A nanobody on a two-helix face of a DUF3303 domain protein

The surface in this study is a compact patch on a small protein from the Asgard group, a DUF3303 domain-containing protein. Two helices supply most of it, and a short loop after the second forms one edge. The patch is mixed in character: several acidic side chains surround a few nonpolar ones, with a lysine and small polar residues between them. A binder here has to cover greasy ground and also satisfy charge.

Target sequence: MKLFYKVNPDDYKICMDQIRDKYGMHEEVDEARTILMLDDDSQIERVMGTFDPNLDDFAHVRINLNDESLKDFFDSVLGEPYKVK

The first helix contributes D10, D11, I14, C15, Q18, K22 and Y23. The second contributes S69, L70, D72, F73, D75, S76 and V77, and the loop adds G79 and E80. The binder is a nanobody, a single antibody domain that makes its contacts through three loops, CDR1, CDR2 and CDR3. Its residues are numbered sequentially along the chain.

Starting binder sequence: EVQLVESGGGLVQPGGSLRLSCAASGFSVEYWGVAWFRQAPGKEREGVSGIYSFLGITYYADSVKGRFTISSDNAKNTVYLQMNSLRPEDTAVYYCARVHLKDLFRGLSDGADYWGKGTLVTVSS

This is the structural model for those sequences.
């Protein structure tokens, strides 16, 4: 399952921090992109946040989710997804 | 469908205690934030307390800190508000509501996305 969120810039950092901290994810930051990954990806393959306040009006968060039961959690953190694949 | 059903309201003397219950259906109280709001006659609705069980986060308004305790029983999909040392100014209709994570970090000032019908708490001699 792939989840796509638009996130209010004011909420972006706290949302990403809470997701990272909950699962103890590895964080990789490259320019305006933040990638959160687990060593054991049985639940969550990765979370990718993209936000450049000089270029973007919104932050974007994409989640490659292996355990679809976690969609409720991500919706509660990030809001309603604008696309689900 | 999402439903929240409050119970446990009533009449209590100052200094007394009540426990409110919020039975939720259509979503998991483990994964979603659940909060209590209250509205006194002639006043705006205000946030009281909230819990985000999956993240281990609780929130309390300054006016209730040390007197009220929020908890969840995820197996029963139910959230509780234990209200101790009740005061006449705690008199209000209490509402259970589903909230997003950001609402807890913002002190519940932005409201909620789904509401129960409320339960009346009256604190009077």
């Amino acid at each position: 399952m792939k989840l796509f969120y638009k996130v209010n810039p004011d909420d972006y950092k706290i949302c990403m921090d809470q997701i990272r901290d909950k699962y103890g994810m590895h964080e990789e930051v490259d320019e305006a992109r933040t990638i959160l990954m687990l060593d054991d990806d049985s639940q969550i393959e990765r979370v990718m946040g993209t936000f450049d306040p000089n270029l973007d009006d919104f932050a974007h968060v994409r989640i490659n989710l292996n355990d679809e039961s976690l969609k409720d959690f991500f919706d509660s953190v990030l809001g309603e997804p604008y696309k689900v694949k | 469908e999402v439903q929240l059903v409050e119970s446990g309201g009533g009449l209590v003397q100052p200094g007394g205690s009540l426990r409110l219950s919020c039975a939720a259906s259509g979503f998991s109280v483990e994964y979603w934030g659940v909060a209590w709001f209250r509205q006194a006659p002639g006043k705006e609705r205000e946030g009281v307390s909230g819990i985000y069980s999956f993240l281990g986060i609780t929130y309390y308004a300054d006016s209730v800190k040390g007197r009220f305790t929020i908890s969840s029983d995820n197996a029963k999909n139910t959230v509780y508000l234990q209200m101790n040392s009740l005061r006449p100014e705690d008199t209000a209709v209490y509402y259970c509501a589903r909230v997003h994570l950001k609402d807890l970090f913002r002190g519940l000032s932005d409201g909620a996305d789904y509401w129960g019908k409320g339960t009346l708490v009256t604190v009077s001699s």

In the starting model, CDR1 lay on the second helix, CDR2 spanned the K22 end of the first helix and the F73 region of the second, and CDR3 ran from S76 and V77 across to Q18, I14 and D11. Every structure and every outcome described here was computed by a prediction model, and none has been checked at the bench. In each trial, changes were made to the template, the best-ranked design so far, and the result was compared with it.

Trial 1 made the change V29S in CDR1. V29 of the binder had no steady contact with the target, so this swapped a nonpolar side chain for a small polar one away from the direct interface. The variant ranked far lower, and the template stayed as it was. The model no longer placed the binder with confidence. The contacts do not explain so large a drop, since V29 had none to lose.

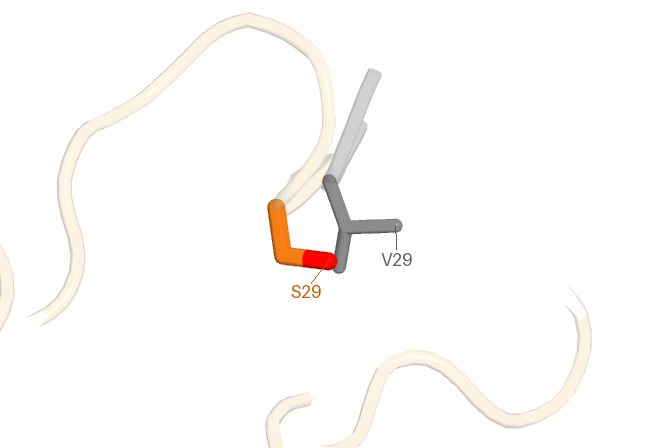
The change V29S, with the old side chain in gray and the new one in orange; no target residue is close enough to be drawn. Dashes in these pictures mark polar contacts in a single prediction; some don't hold up in repeat predictions, and the text doesn't count them.

Trial 2 combined Y52F in CDR2 with F105S in CDR3. Y52 packed against F73 and S76 of the target and hydrogen-bonded to S76, while F105 packed against I14 and Q18. The pair ranked far lower and was not kept. Neither new residue had a reliable placement. One change removed a hydroxyl and the other a large aromatic side chain, and this trial cannot say which mattered more.

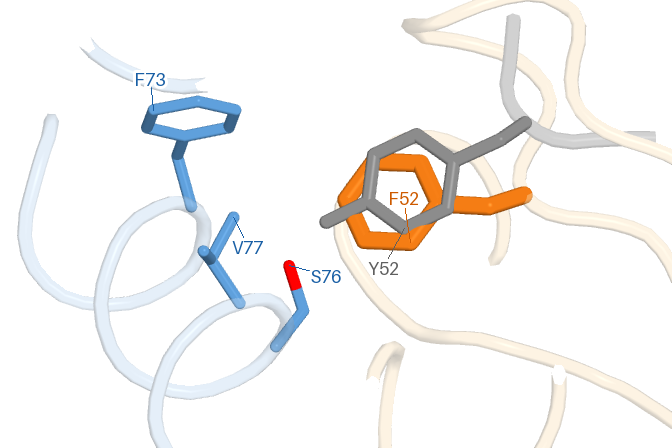
The change Y52F beside target residues F73, S76 and V77.

Trial 3 changed L101 in CDR3 to asparagine, L101N. The leucine packed against Q18 and V77 of the target, and its backbone shared a hydrogen bond with the backbone of S76. The result ranked far lower, so L101 remained. The predicted binding position was lost. A likely reason is polarity: asparagine offers a polar amide where leucine had set a nonpolar side chain against V77.

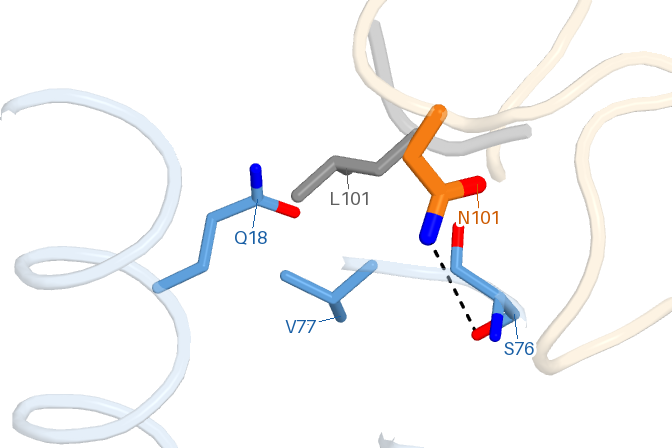
The change L101N beside target residues Q18, S76 and V77.

Trial 4 made F105S alone. As before, F105 of the binder lay against I14 and Q18 on the first helix. The variant ranked far lower, and F105 was retained. Confidence in the docked arrangement disappeared, so this one change is enough to undo the predicted interface. Serine is small and polar, and probably leaves I14 without a nonpolar partner.

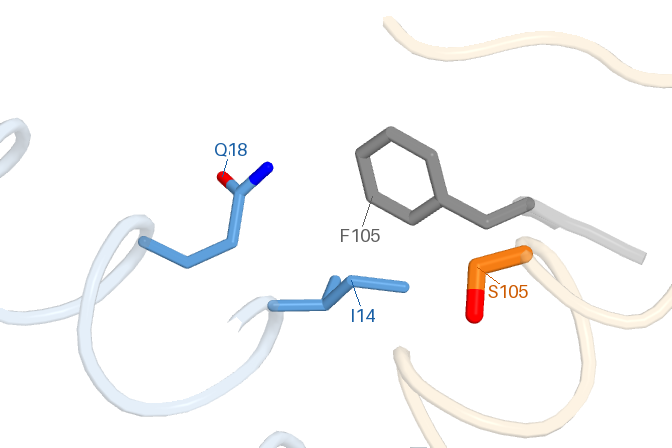
The change F105S beside target residues I14 and Q18.

Trial 5 joined Y31D in CDR1 to F54R in CDR2. Y31 packed against D72 and F73, and its backbone hydrogen-bonded to S76. F54 packed against K22, Y23 and F73, with a backbone hydrogen bond to K22. The double change ranked far lower and was dropped. No dependable pose came back. Each new charge matched that of a target neighbour, aspartate near D72 and arginine near K22, so repulsion may have contributed, though the two effects cannot be separated.

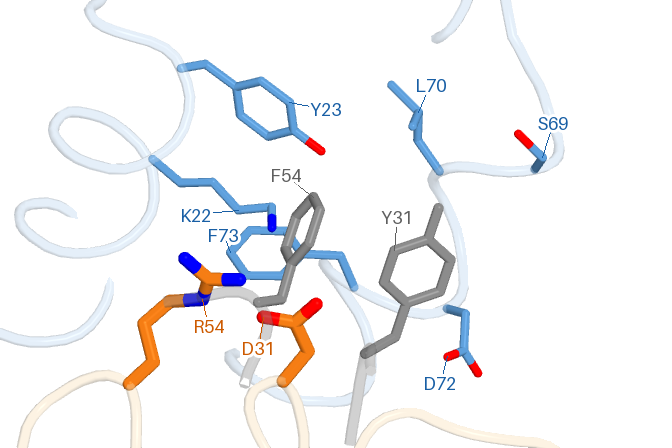
The changes Y31D and F54R beside target residues K22, Y23, S69, L70, D72 and F73.

Trial 6 put tryptophan at two places, L55W in CDR2 and F105W in CDR3. L55 packed against K22 and F73, and F105 against I14 and Q18. The variant ranked far lower, leaving the template unchanged. The model could not settle on a binding position. Both replacements are bulkier than the originals, and the extra size may have fitted poorly at one site or both.

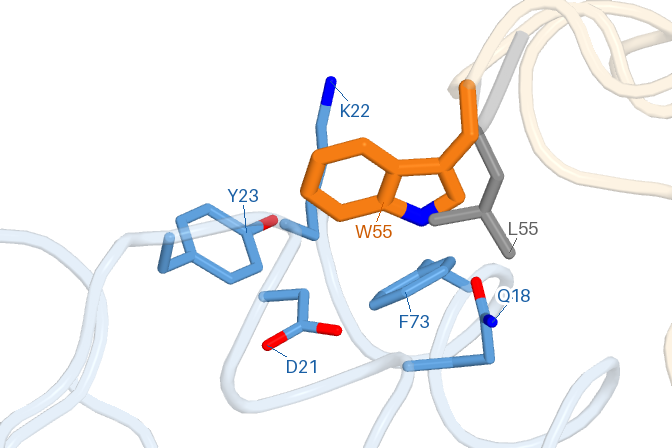
The change L55W, laid onto the earlier design's pose, beside target residues Q18, D21, K22, Y23 and F73.

Trial 7 paired V29S with H100Y in CDR3. V29 still had no steady target contact, and the side chain of H100 hydrogen-bonded to the backbone of S76. This design ranked higher, and both changes entered the template. S29 still touched nothing steadily, while Y100 packed against D75, S76 and G79 in place of the histidine's hydrogen bond. The larger aromatic side chain probably covered more of the target, but H100Y was not tried alone, so the gain belongs to the pair.

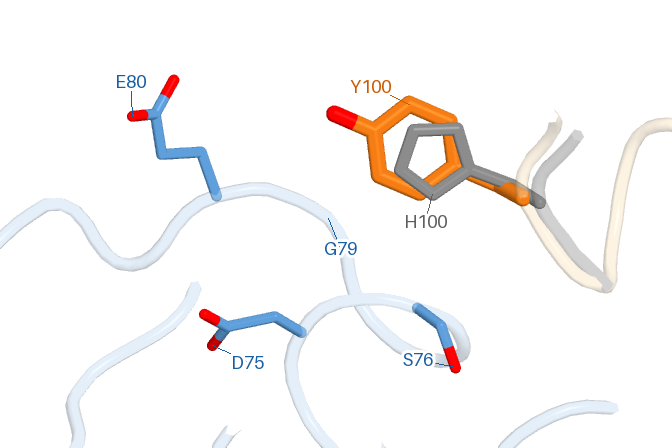
The change H100Y beside target residues D75, S76, G79 and E80.

Trial 8 made F54Y in CDR2 and R106P in CDR3. In the new template F54 packed against K22 and F73 and kept its backbone hydrogen bond to K22, while R106 formed salt bridges with D10 and D11. The pair ranked far lower and was not carried forward. The binder lost its confident placement. Proline has no charge with which to answer the two aspartates, a plausible cause, but the part played by F54Y remains unknown.

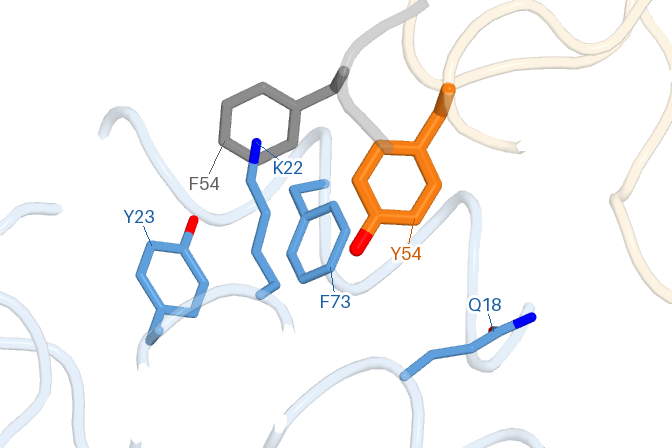
The change F54Y beside target residues Q18, K22, Y23 and F73.

Trial 9 changed W32 in CDR1 to lysine, W32K. The tryptophan packed against D75 and S76 of the target. The variant ranked far lower, and W32 stayed. Its pose could not be trusted. Lysine could in principle attract D75, so the result suggests that a positive charge does not make up for the broad aromatic surface lost here.

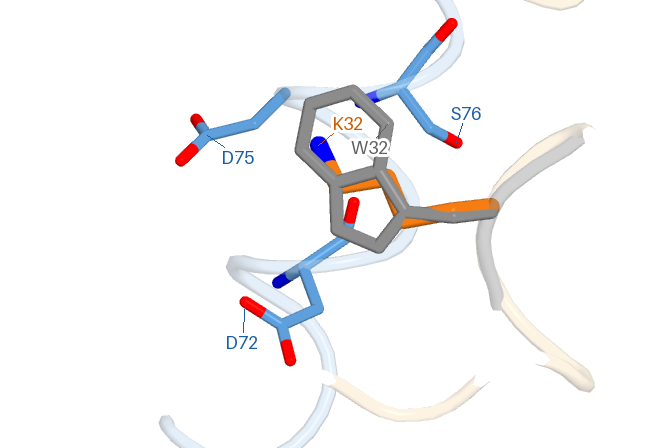
The change W32K, laid onto the earlier design's pose, beside target residues D72, D75 and S76.

Trial 10 introduced two tryptophans, Y31W in CDR1 and Y100W in CDR3. Y31 packed against D72 and made a backbone hydrogen bond to S76, while Y100 packed against D75, S76 and G79. The double change ranked far lower, so both tyrosines were kept. Neither tryptophan was placed reliably. Added bulk is a possible cause, but the trial does not show at which position it did harm.

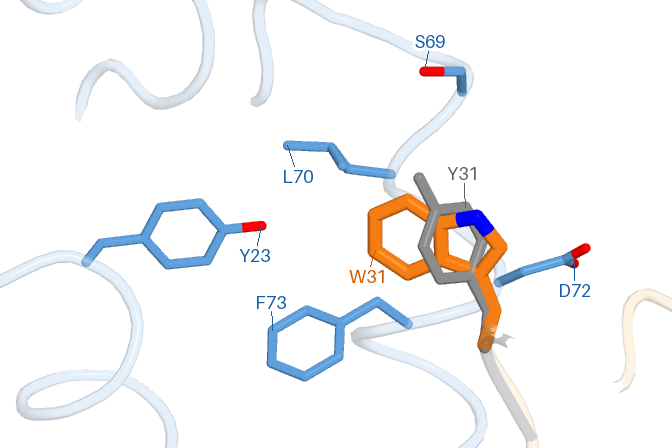
The change Y31W, laid onto the earlier design's pose, beside target residues Y23, S69, L70, D72 and F73.

Trial 11 replaced the same CDR1 tyrosine with methionine, Y31M. The starting point was again packing against D72 and a backbone hydrogen bond to S76. The design ranked higher, and M31 joined the template. Its listed contacts were the same as the tyrosine's, so they do not explain the gain. They do show that an aromatic ring is not required here for the predicted contacts to hold.

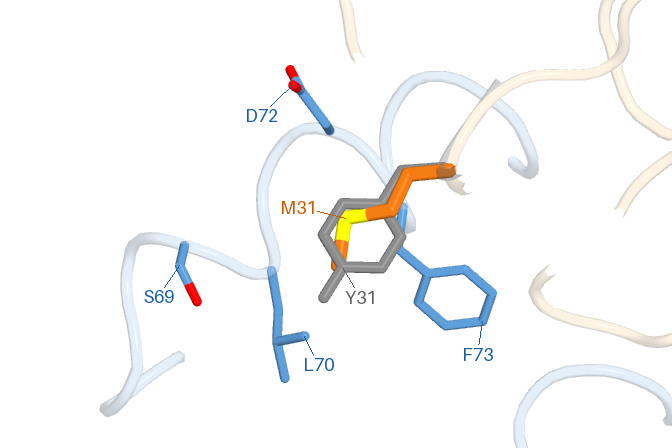
The change Y31M beside target residues S69, L70, D72 and F73.

Trial 12 made L101I in CDR3, exchanging one nonpolar side chain for another of equal size but different branching. L101 packed against Q18 and V77, with its backbone bonded to that of S76. The variant ranked far lower, and leucine was retained. I101 kept the backbone hydrogen bond and the packing on V77 but lost Q18. That loss may have contributed, though it seems small beside the size of the drop.

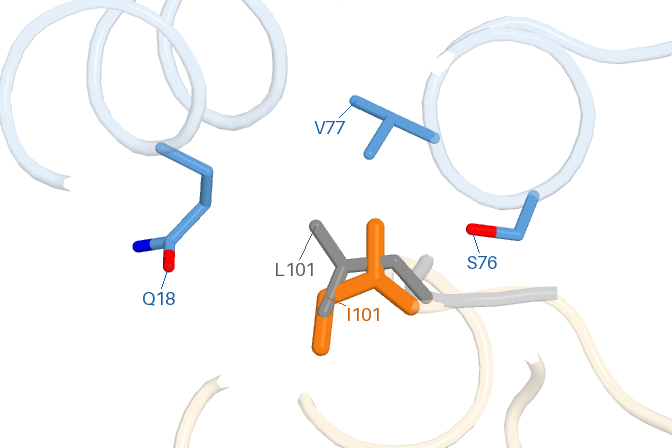
The change L101I beside target residues Q18, S76 and V77.

Trial 13 changed K102 in CDR3 to phenylalanine, K102F. The lysine packed against D11 of the target. The result ranked far lower, and the change was discarded. The predicted complex was no longer well defined. The likely reason is charge: lysine is positive and suits an aspartate, whereas phenylalanine is nonpolar and cannot pair with it.

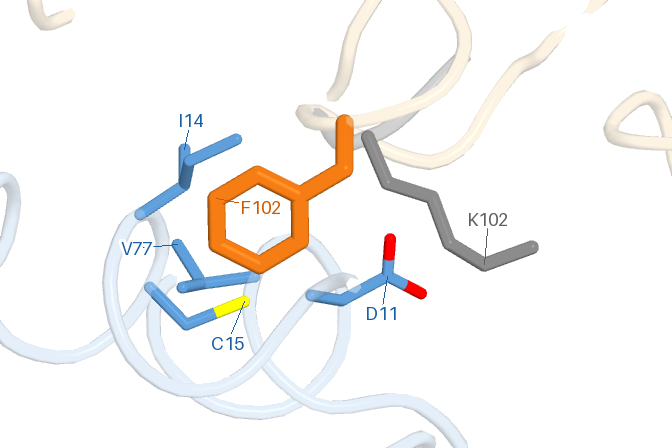
The change K102F, laid onto the earlier design's pose, beside target residues D11, I14, C15 and V77.

Trial 14 combined Y100F and L101V, neighbours in CDR3. Y100 packed against D75, S76 and G79; L101 packed against Q18 and V77 and held the backbone hydrogen bond with S76. The pair ranked lower, a plain loss but not one of the largest, and the template stood. F100 kept S76 and G79 but lost D75, and V101 kept V77 and the backbone bond but lost Q18. M31 also lost its packing on D72. Elsewhere K102 gained a salt bridge with D11, and the R106 side chain gained a hydrogen bond to the backbone of D10. Valine is smaller than leucine, which may explain the missing Q18 contact, but the drop cannot be assigned to either change.

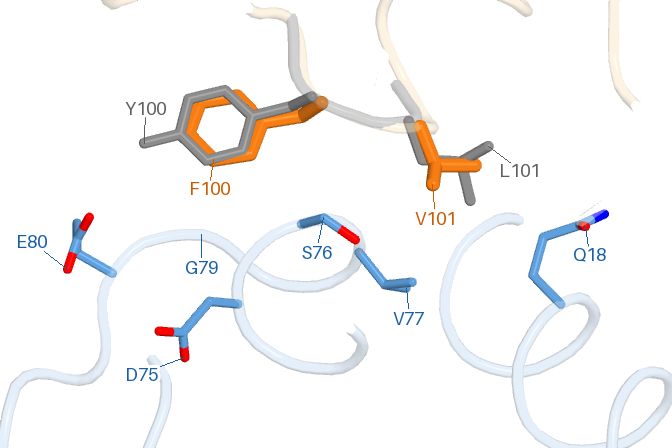
The changes Y100F and L101V beside target residues Q18, D75, S76, V77, G79 and E80.

Trial 15 made Y52N in CDR2. In the current template Y52 packed against S76 and hydrogen-bonded to it. The variant ranked far lower, and Y52 remained. N52 made only a marginal contact with S76, and the hydrogen bond was gone. Asparagine is smaller and lacks the aromatic ring, so it probably covers less of the surface.

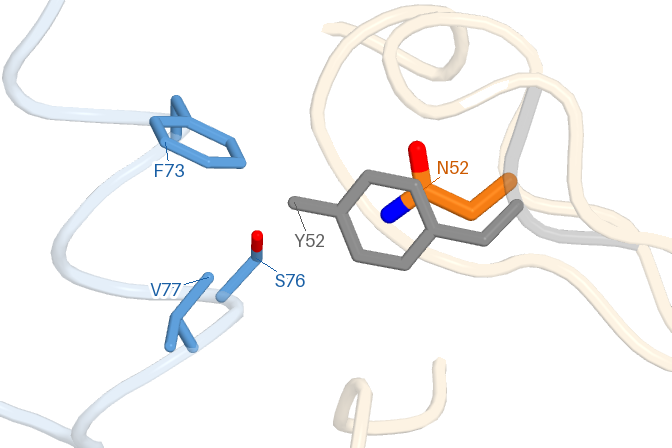
The change Y52N beside target residues F73, S76 and V77.

Trial 16 changed two CDR3 neighbours, F105L and R106F. F105 packed against I14 and Q18, and R106 formed a salt bridge with D11. The double change ranked far lower and was not kept. L105 still reached I14 but not Q18, and F106 only grazed D11. K102 exchanged its packing on D11 for a salt bridge, which did not rescue the design. Losing the arginine's charge beside an aspartate is a plausible part of the cause, though the two changes were not separated.

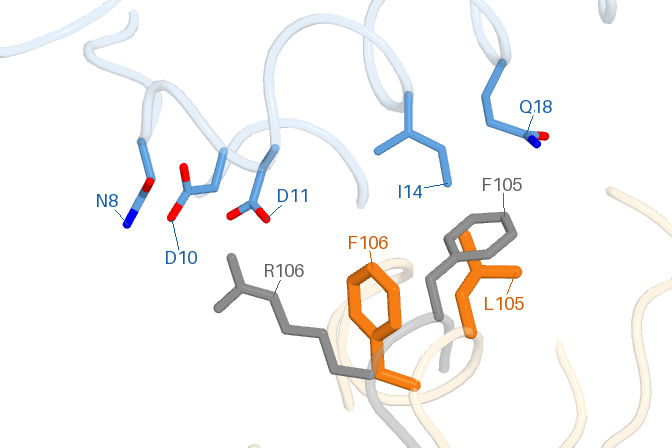
The changes F105L and R106F beside target residues N8, D10, D11, I14 and Q18.

Trial 17 joined Y52D and L55P in CDR2. Y52 packed against and hydrogen-bonded to S76, and L55 packed against K22 and F73. The variant ranked far lower, leaving both residues in place. No credible docking remained. Aspartate adds a negative charge to a face already rich in acids, which may have hurt, but the proline's share is unknown.

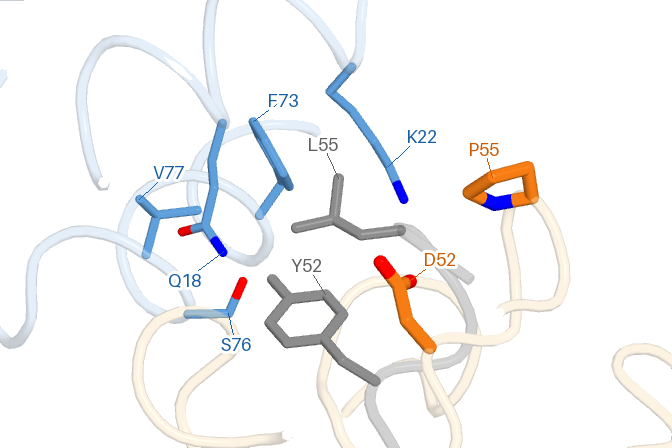
The changes Y52D and L55P beside target residues Q18, K22, F73, S76 and V77.

Trial 18 made Y52L, again starting from a tyrosine that packed against S76 and hydrogen-bonded to it. The design ranked higher, and L52 was adopted. The hydrogen bond disappeared and only a slight contact with S76 remained, so the contacts do not explain the improvement. N52 had kept just as little contact and fared far worse; leucine differs in being nonpolar, which may suit this position better.

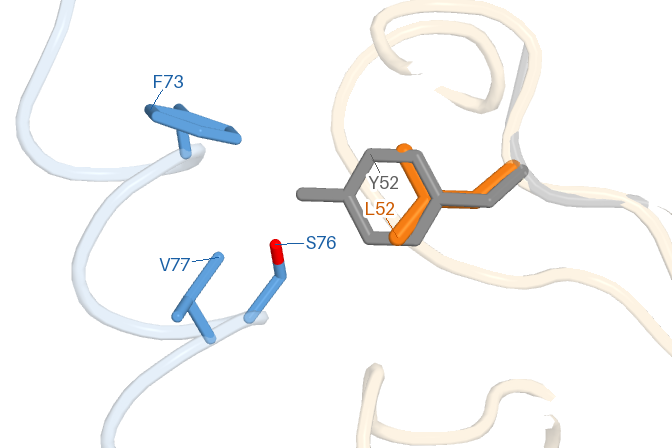
The change Y52L beside target residues F73, S76 and V77.

That was the last trial, and its design is the overall best. It carries V29S, Y31M, Y52L and H100Y, and it ranked far higher than the starting binder, with a confidently predicted interface.

Final binder sequence: EVQLVESGGGLVQPGGSLRLSCAASGFSSEMWGVAWFRQAPGKEREGVSGILSFLGITYYADSVKGRFTISSDNAKNTVYLQMNSLRPEDTAVYYCARVYLKDLFRGLSDGADYWGKGTLVTVSS

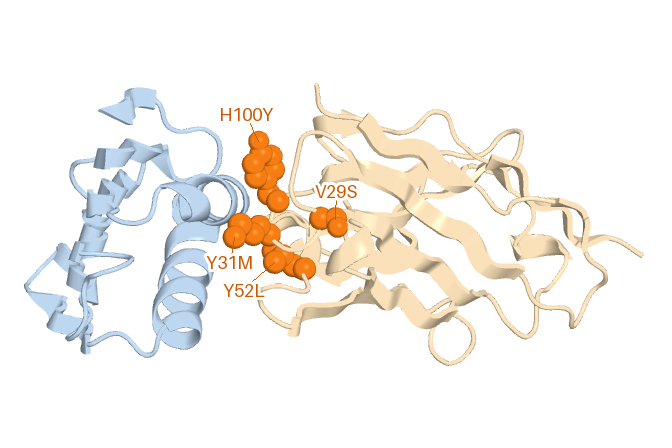
The whole final complex, with the target in pale blue, the binder in pale orange and the side chains that differ from the start as orange spheres.

What the predictions favor on this target is a nonpolar and aromatic core with positive charge at one end. In the final model, F105 covers I14 and Q18, and L101 packs against Q18 and V77 while its backbone bonds with S76. Serine at 105 failed even alone. At 101, asparagine and isoleucine each failed alone, and valine was part of a losing pair, so leucine is the safest choice. F54 and L55 cover K22 and F73; their replacements failed only in combinations, which makes keeping them prudent rather than proven necessary.

Near D10 and D11, the binder wants positive side chains. K102 packs against D11, and R106 forms a salt bridge with D11 and a side-chain hydrogen bond to the backbone of D10. Losing the lysine was damaging by itself, while both losses of the arginine came with a second change. Beside D75 and S76, a broad tryptophan at 32 is favored over lysine. Tyrosine at 100 belongs to a winning pair and packs against S76 and G79, but its separate value is untested.

Positions 31 and 52 accept nonpolar side chains that are not aromatic: methionine and leucine each ranked higher on their own. Asparagine at 52 should be avoided, and aspartate at either position appeared only in losing pairs. Serine at 29 lost alone but was part of a gain alongside Y100, so it is best judged in context. Overall, the predictions advise against polar replacements in the nonpolar core, against giving up positive charge near D11, and against assuming that a larger side chain or an extra hydrogen bond will improve the design.